Researcher: The binder covers a patch of strands near the N-terminus of a cupin type-1 domain-containing protein from Enterococcus.

The target sequence, possibly a single domain: MTTNDSIFAKKEDGTNVNYYIFPEFEIHLNSVPGNTTQGWHTHQNIEEILVITAGQIRVETIVDDKKSHKDCQKGDVIRMNNSLHRILNLQNTEATFAVFRFVPQGMDNREIIKNDKKEYSDSEVATILNRE

The starting 70-residue minibinder: MMKRIIFYNKDGEIVASYTENNEWELVKGAEAIKKAVEYREELSKMNFREQFELMKKIYENDGYRVVLEE

The two are predicted to dock like this:
Amino acid sequence: MTTNDSIFAKKEDGTNVNYYIFPEFEIHLNSVPGNTTQGWHTHQNIEEILVITAGQIRVETIVDDKKSHKDCQKGDVIRMNNSLHRILNLQNTEATFAVFRFVPQGMDNREIIKNDKKEYSDSEVATILNRE
Amino acid sequence: MMKRIIFYNKDGEIVASYTENNEWELVKGAEAIKKAVEYREELSKMNFREQFELMKKIYENDGYRVVLEE
């Protein structure tokens, strides 16, 4: 699935989003204008992970009635962990990030993820392509 | 001047619009987009008036109110 397969939308704050919607998860590619502050929100059932791809994004969170923030640059990965949060672009230029949204299984899948890769040699692939 | 299709939820609030340029404008979340995904290929073959007729049919069946704004 490529950019042509996404649904494009513009939000009221000027953010442009390309939505890739699958049954198991969603990926959103966000472009946030300079000097933009998004609203506060939380999620109850989903995990939300951000990956900063360009510019700088401030993530503000409120935990135990105290506000804090983190400034995030390209390559930073932020797990929202159902926090009360909002996203800000305080720079004068556009910032971009990807959002991954999914419903966690509620279990530790690290061993499955670590061990689920099967590699194939070029000769093994050639054998597969000659089967009927 | 641009024509748009306006989507209202069951509480009478505007949640989204869809323009003649095939762009979604979101007001309240992205829920309205999910139904359009199911009909994406059919909608891509239609002019704007045909798109309105289909969207009105499928979205009002799901509890939205759909209006063409000129």

How do they meet?

Modeller: The binder's third strand pairs with the backbone of target Lys10, while its first helix lies across target Ile7, Tyr19 and Ile21. All structures and outcomes here come from computation, with nothing measured experimentally. Each variant is compared with the best design so far, the reference.

Researcher: What does leucine in place of Ala30 do?

Modeller: It is expected to reduce affinity. This binder loop alanine rests against target Tyr19. Leucine may be too bulky there, though the variant has no reliable pose to inspect.

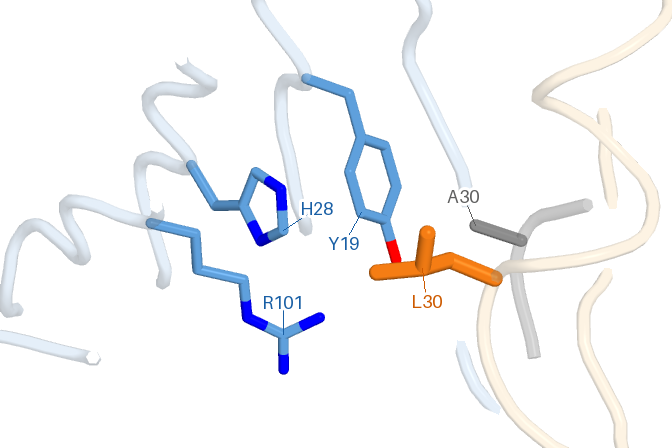
Leucine in place of Ala30 near target Tyr19, His28 and Arg101, with the old side chain gray, the new orange and the target's residues blue. Each close-up shows one of several predicted models, with close polar atoms joined by dashes; only those that persist from model to model count as bonds in the text.

Researcher: And glycine in place of Lys34?

Modeller: The predicted effect is negative. Glycine cannot keep lysine's salt bridge to target Glu26 and may loosen the first helix; the binder's placement becomes uncertain.

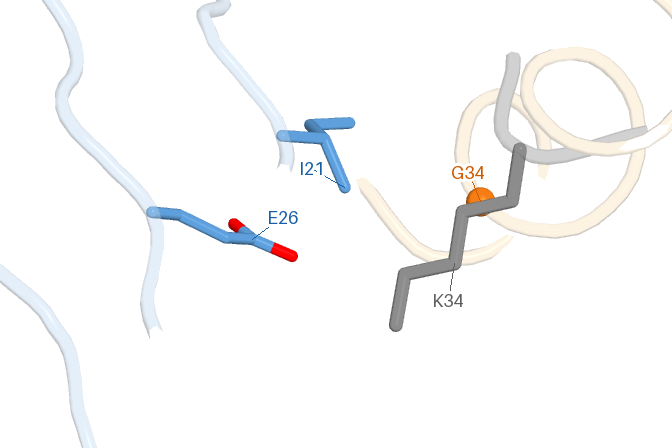
Glycine in place of Lys34, near target Ile21 and Glu26.

Researcher: What about tyrosine in place of Lys34, with phenylalanine in place of Val37?

Modeller: Together they are expected to enhance affinity greatly, and this becomes the reference. Tyrosine trades the salt bridge for a hydrogen bond to target Glu26 and packs against it and Ile21. Phenylalanine, like valine, contacts target Ile7 and Ile21. The rings plausibly cover this surface better, although binder Arg40 loses contacts with target Asn4, Asp5 and Ser6. Neither replacement can be credited alone.

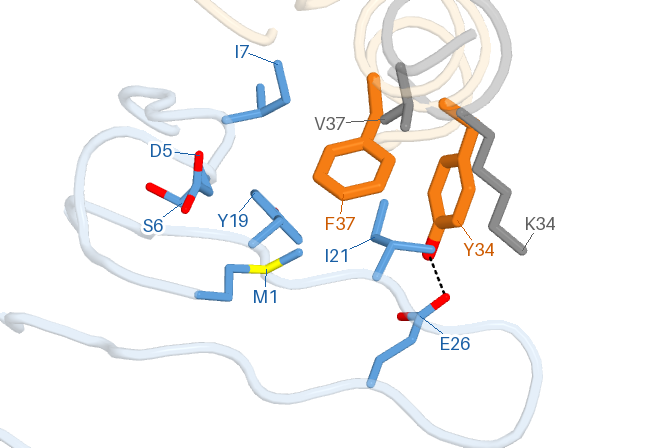
Tyrosine in place of Lys34 and phenylalanine in place of Val37, near target Ile7, Ile21 and Glu26.

Researcher: Valine in place of Ile33?

Modeller: The predicted effect is positive, so valine is carried forward. It keeps this helix position's contacts with target Ile7 and Tyr19, while binder Phe37 now also reaches target Tyr19, Tyr20 and Phe22. A smaller neighbour may let the ring settle closer.

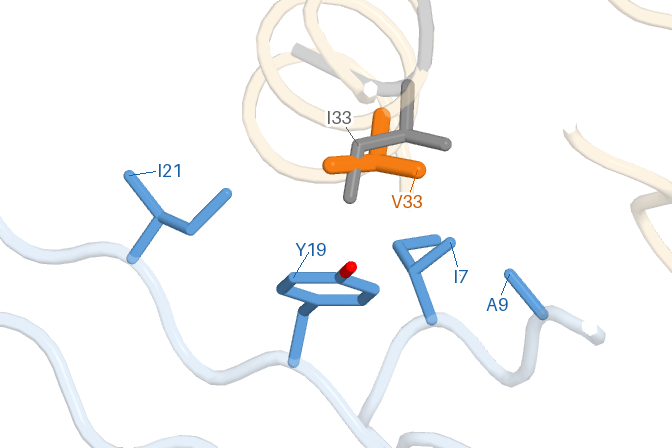
Valine in place of Ile33, near target Ile7 and Tyr19.

Researcher: How does alanine in place of Leu26 fare?

Modeller: Affinity is expected to fall. This binder strand position keeps its backbone hydrogen bond to target Lys10, but loses that to Glu12 and its packing against Ala9, Lys11 and Tyr19. Alanine seems too short.

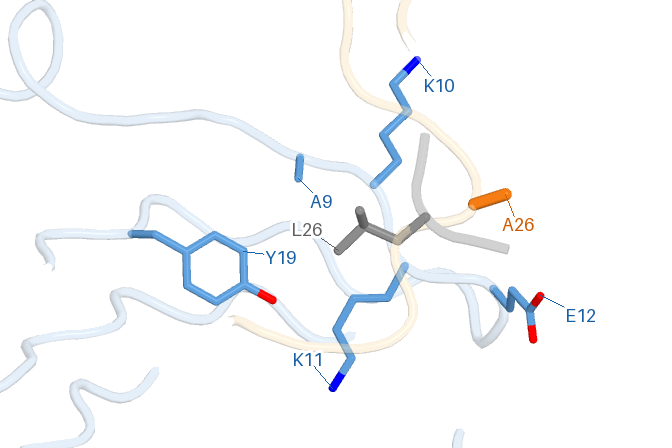
Alanine in place of Leu26, near target Ala9, Lys10 and Tyr19.

Researcher: Leucine in place of Phe37, together with isoleucine in place of Arg40?

Modeller: The predicted effect is strongly negative. Binder Phe37 was broadly packed, whereas Arg40 only grazed target Met1, Asp5 and Ile7. Losing the ring may matter, but no dependable complex emerges, and the pair's effects cannot be separated.

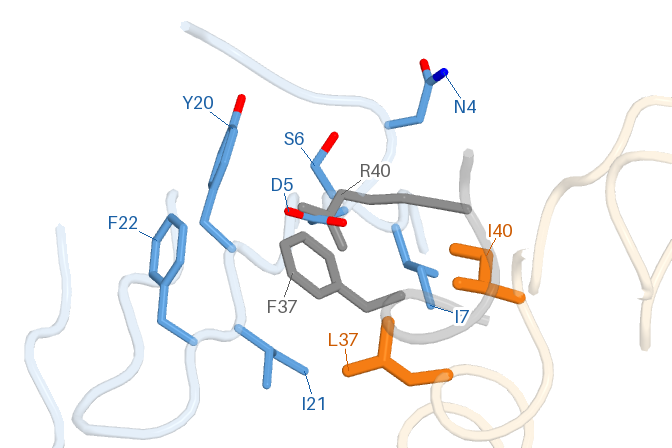
Leucine in place of Phe37 and isoleucine in place of Arg40, near target Asp5, Ile7 and Ile21.

Researcher: What of histidine in place of Glu25?

Modeller: It is expected to enhance affinity and joins the reference. Either residue at this strand position only brushes target Lys10. Elsewhere, binder Glu23 gains a salt bridge to that lysine, and binder Val27 meets target Glu12, so the benefit may be indirect.

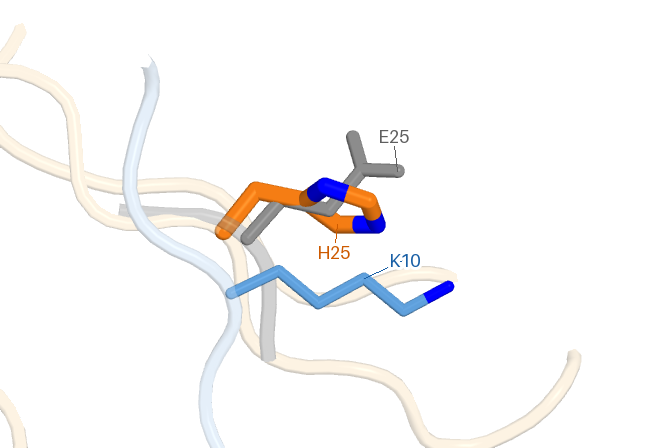
Histidine in place of Glu25, near target Lys10.

Researcher: Valine in place of Ala30?

Modeller: Predicted affinity drops. Alanine packed against target Tyr19, whereas valine only skims it and target Lys11. Taken with the leucine variant, this suggests the loop sits best with a small side chain.

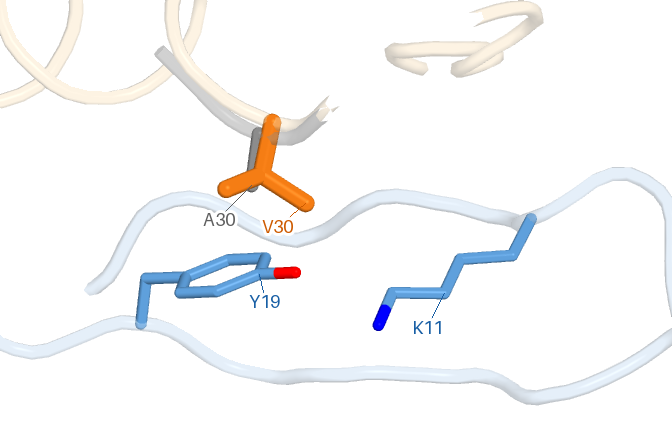
Valine in place of Ala30, near target Lys11 and Tyr19.

Researcher: And tryptophan in place of Ala36?

Modeller: That is expected to reduce affinity sharply. Both residues contact target Ile7 from the helix, but binder Leu26, Ala30 and Val33 now lose their packing against target Tyr19. The large ring may shift the binder, and new contacts from binder Glu23 and Trp24 to target Phe8 apparently cannot compensate.

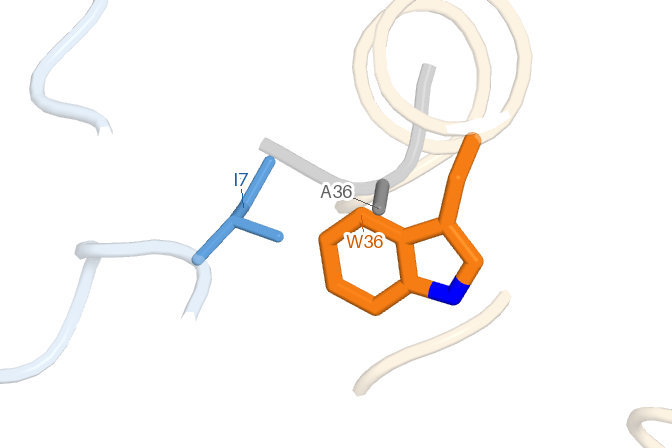
Tryptophan in place of Ala36, near target Ile7.

Researcher: Leucine in place of Arg40?

Modeller: A large negative effect is predicted. In the reference, arginine hydrogen-bonds to the backbone of target Asp5. Leucine packs against target Asp5 and Ile7, but its side chain cannot donate that bond. Binder Ala36 also loses target Ile7, and binder Phe37 loses target Tyr19 and Phe22, suggesting arginine helps position the helix.

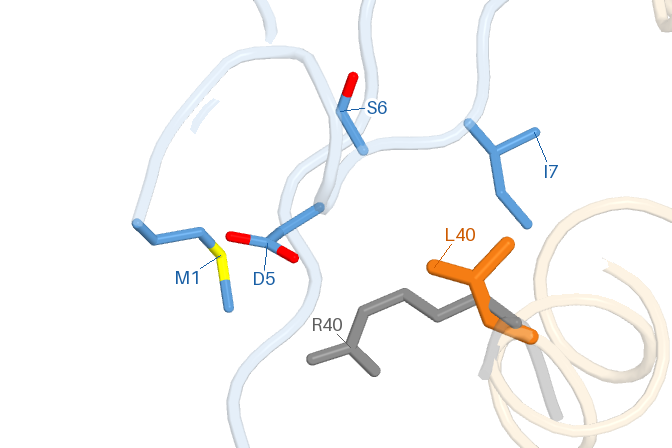
Leucine in place of Arg40, near target Asp5 and Ile7.

Researcher: What happens with glutamate in place of Lys57?

Modeller: The predicted effect is about neutral, and the reference stands. Neither residue makes lasting target contact from the second helix, which may explain why reversing the charge is tolerated. Binder Leu26 gains packing against target Lys11, without evident benefit.

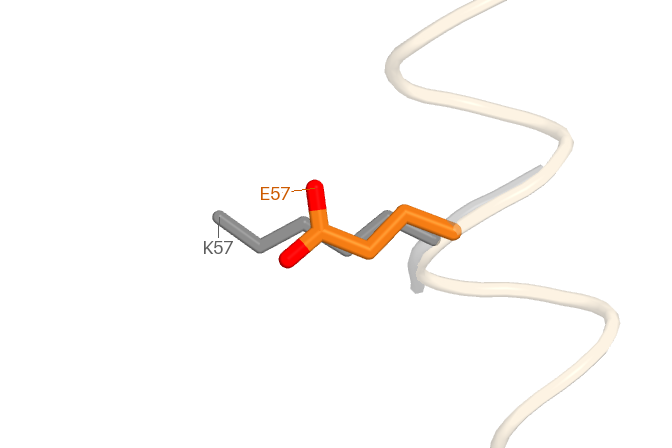
Glutamate in place of Lys57, with no target residue near enough to draw.

Researcher: Glycine in place of Leu26?

Modeller: Expected affinity falls steeply. Glycine removes the side chain that covered target Ala9 and Tyr19, and its flexibility may disturb pairing with target Lys10. That remains inference, since the modelled arrangement is unreliable.

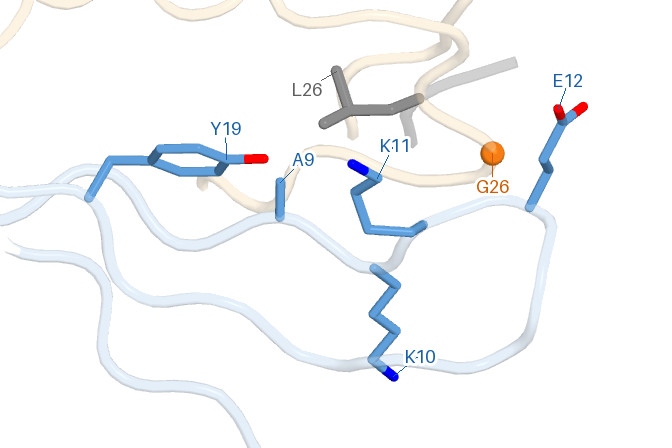
Glycine in place of Leu26, near target Ala9, Lys10 and Tyr19.

Researcher: How about isoleucine in place of Phe37?

Modeller: This replacement is expected to reduce affinity greatly. Isoleucine retains target Ile7 and Ile21 but misses Tyr19, Tyr20 and Phe22. Although binder Arg40 gains contacts with target Asn4 and Ile7, a smaller hydrophobic group seems a poor substitute for the ring.

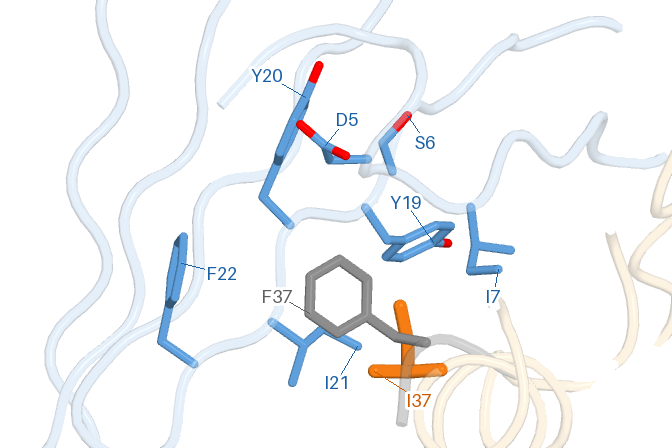
Isoleucine in place of Phe37, near target Ile7 and Tyr19 through Phe22.

Researcher: Tryptophan in place of Tyr34?

Modeller: The prediction is strongly negative. Tryptophan still lies against target Ile21 but loses the packing and hydrogen bond with target Glu26. Tyrosine's hydroxyl probably suits that carboxylate in a way the larger ring cannot match.

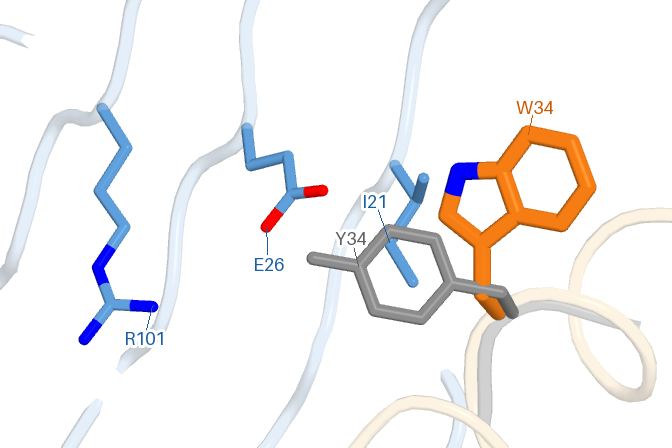
Tryptophan in place of Tyr34, near target Ile21, Glu26 and Arg101.

Researcher: And lysine in place of Phe37?

Modeller: Much lower affinity is expected. Like isoleucine, lysine keeps only target Ile7 and Ile21 among the ring's partners. Binder Trp24 and Ala36 lose target Ile7, while binder Arg40 gains contacts with target Asn4, Ser6 and Ile7. A flexible, charged chain seems ill suited to this hydrophobic patch.

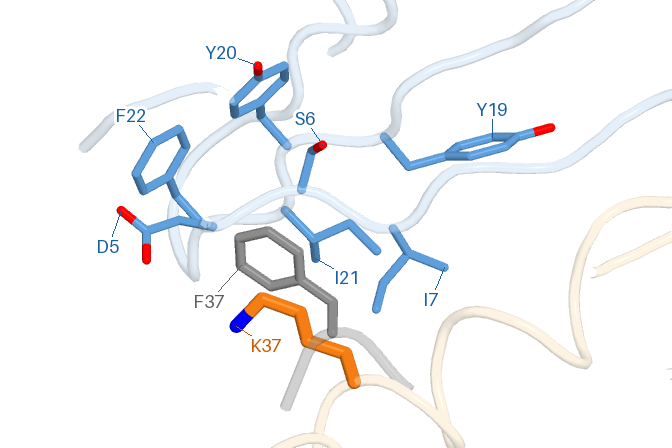
Lysine in place of Phe37, near target Ile7 and Tyr19 through Phe22.

Researcher: Phenylalanine in place of Leu26, with leucine in place of Arg40?

Modeller: Their predicted effect is strongly negative. No trustworthy pose shows what becomes of the packing against target Ala9 and Tyr19 or the contact with target Asp5. The arginine replacement was very unfavorable alone, so phenylalanine's share is unknown.

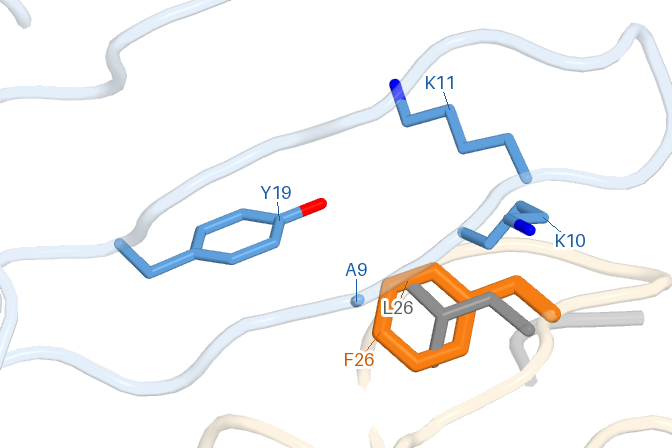
Phenylalanine in place of Leu26, near target Ala9, Lys10 and Tyr19.

Researcher: Which design ranks best overall?

Modeller: The one carrying His25, Val33, Tyr34 and Phe37. Its interface is confidently modelled, and its predicted affinity is far above that of the start.

Its sequence: MMKRIIFYNKDGEIVASYTENNEWHLVKGAEAVYKAFEYREELSKMNFREQFELMKKIYENDGYRVVLEE

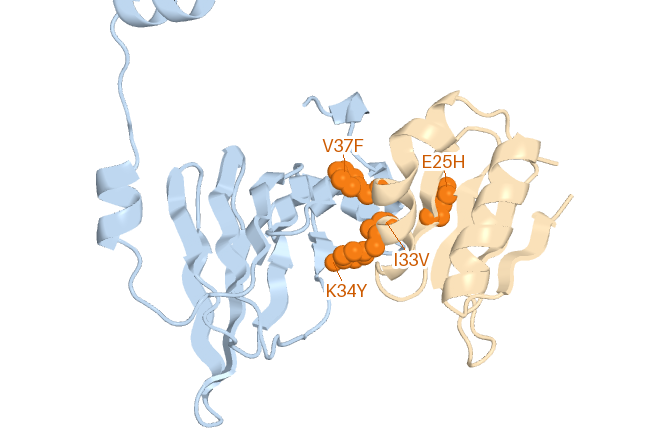
The whole final complex, with the target pale blue, the binder pale orange and side chains that differ from the start as orange spheres.

Researcher: So what does this target want from a binder?

Modeller: The predictions favor a paired strand beside a helix bearing well-fitted aromatic rings. On the strand, binder Trp24 and Leu26 hydrogen-bond to the backbone of target Lys10 and cover target Ala9, with leucine long enough to reach target Tyr19. Histidine is preferred to glutamate between them.

On the helix, they favor phenylalanine at 37, spanning target Ile7 and Tyr19 through Phe22; tyrosine at 34, combining packing with a hydrogen bond to target Glu26; and arginine at 40, reaching the backbone of target Asp5. Nearby binder residues do best compact, with alanine at 30 and 36 and valine at 33. The predictions argue against adding bulk there, shortening binder Leu26, removing the ring at 37, or giving up the hydrogen bonds at 34 and 40.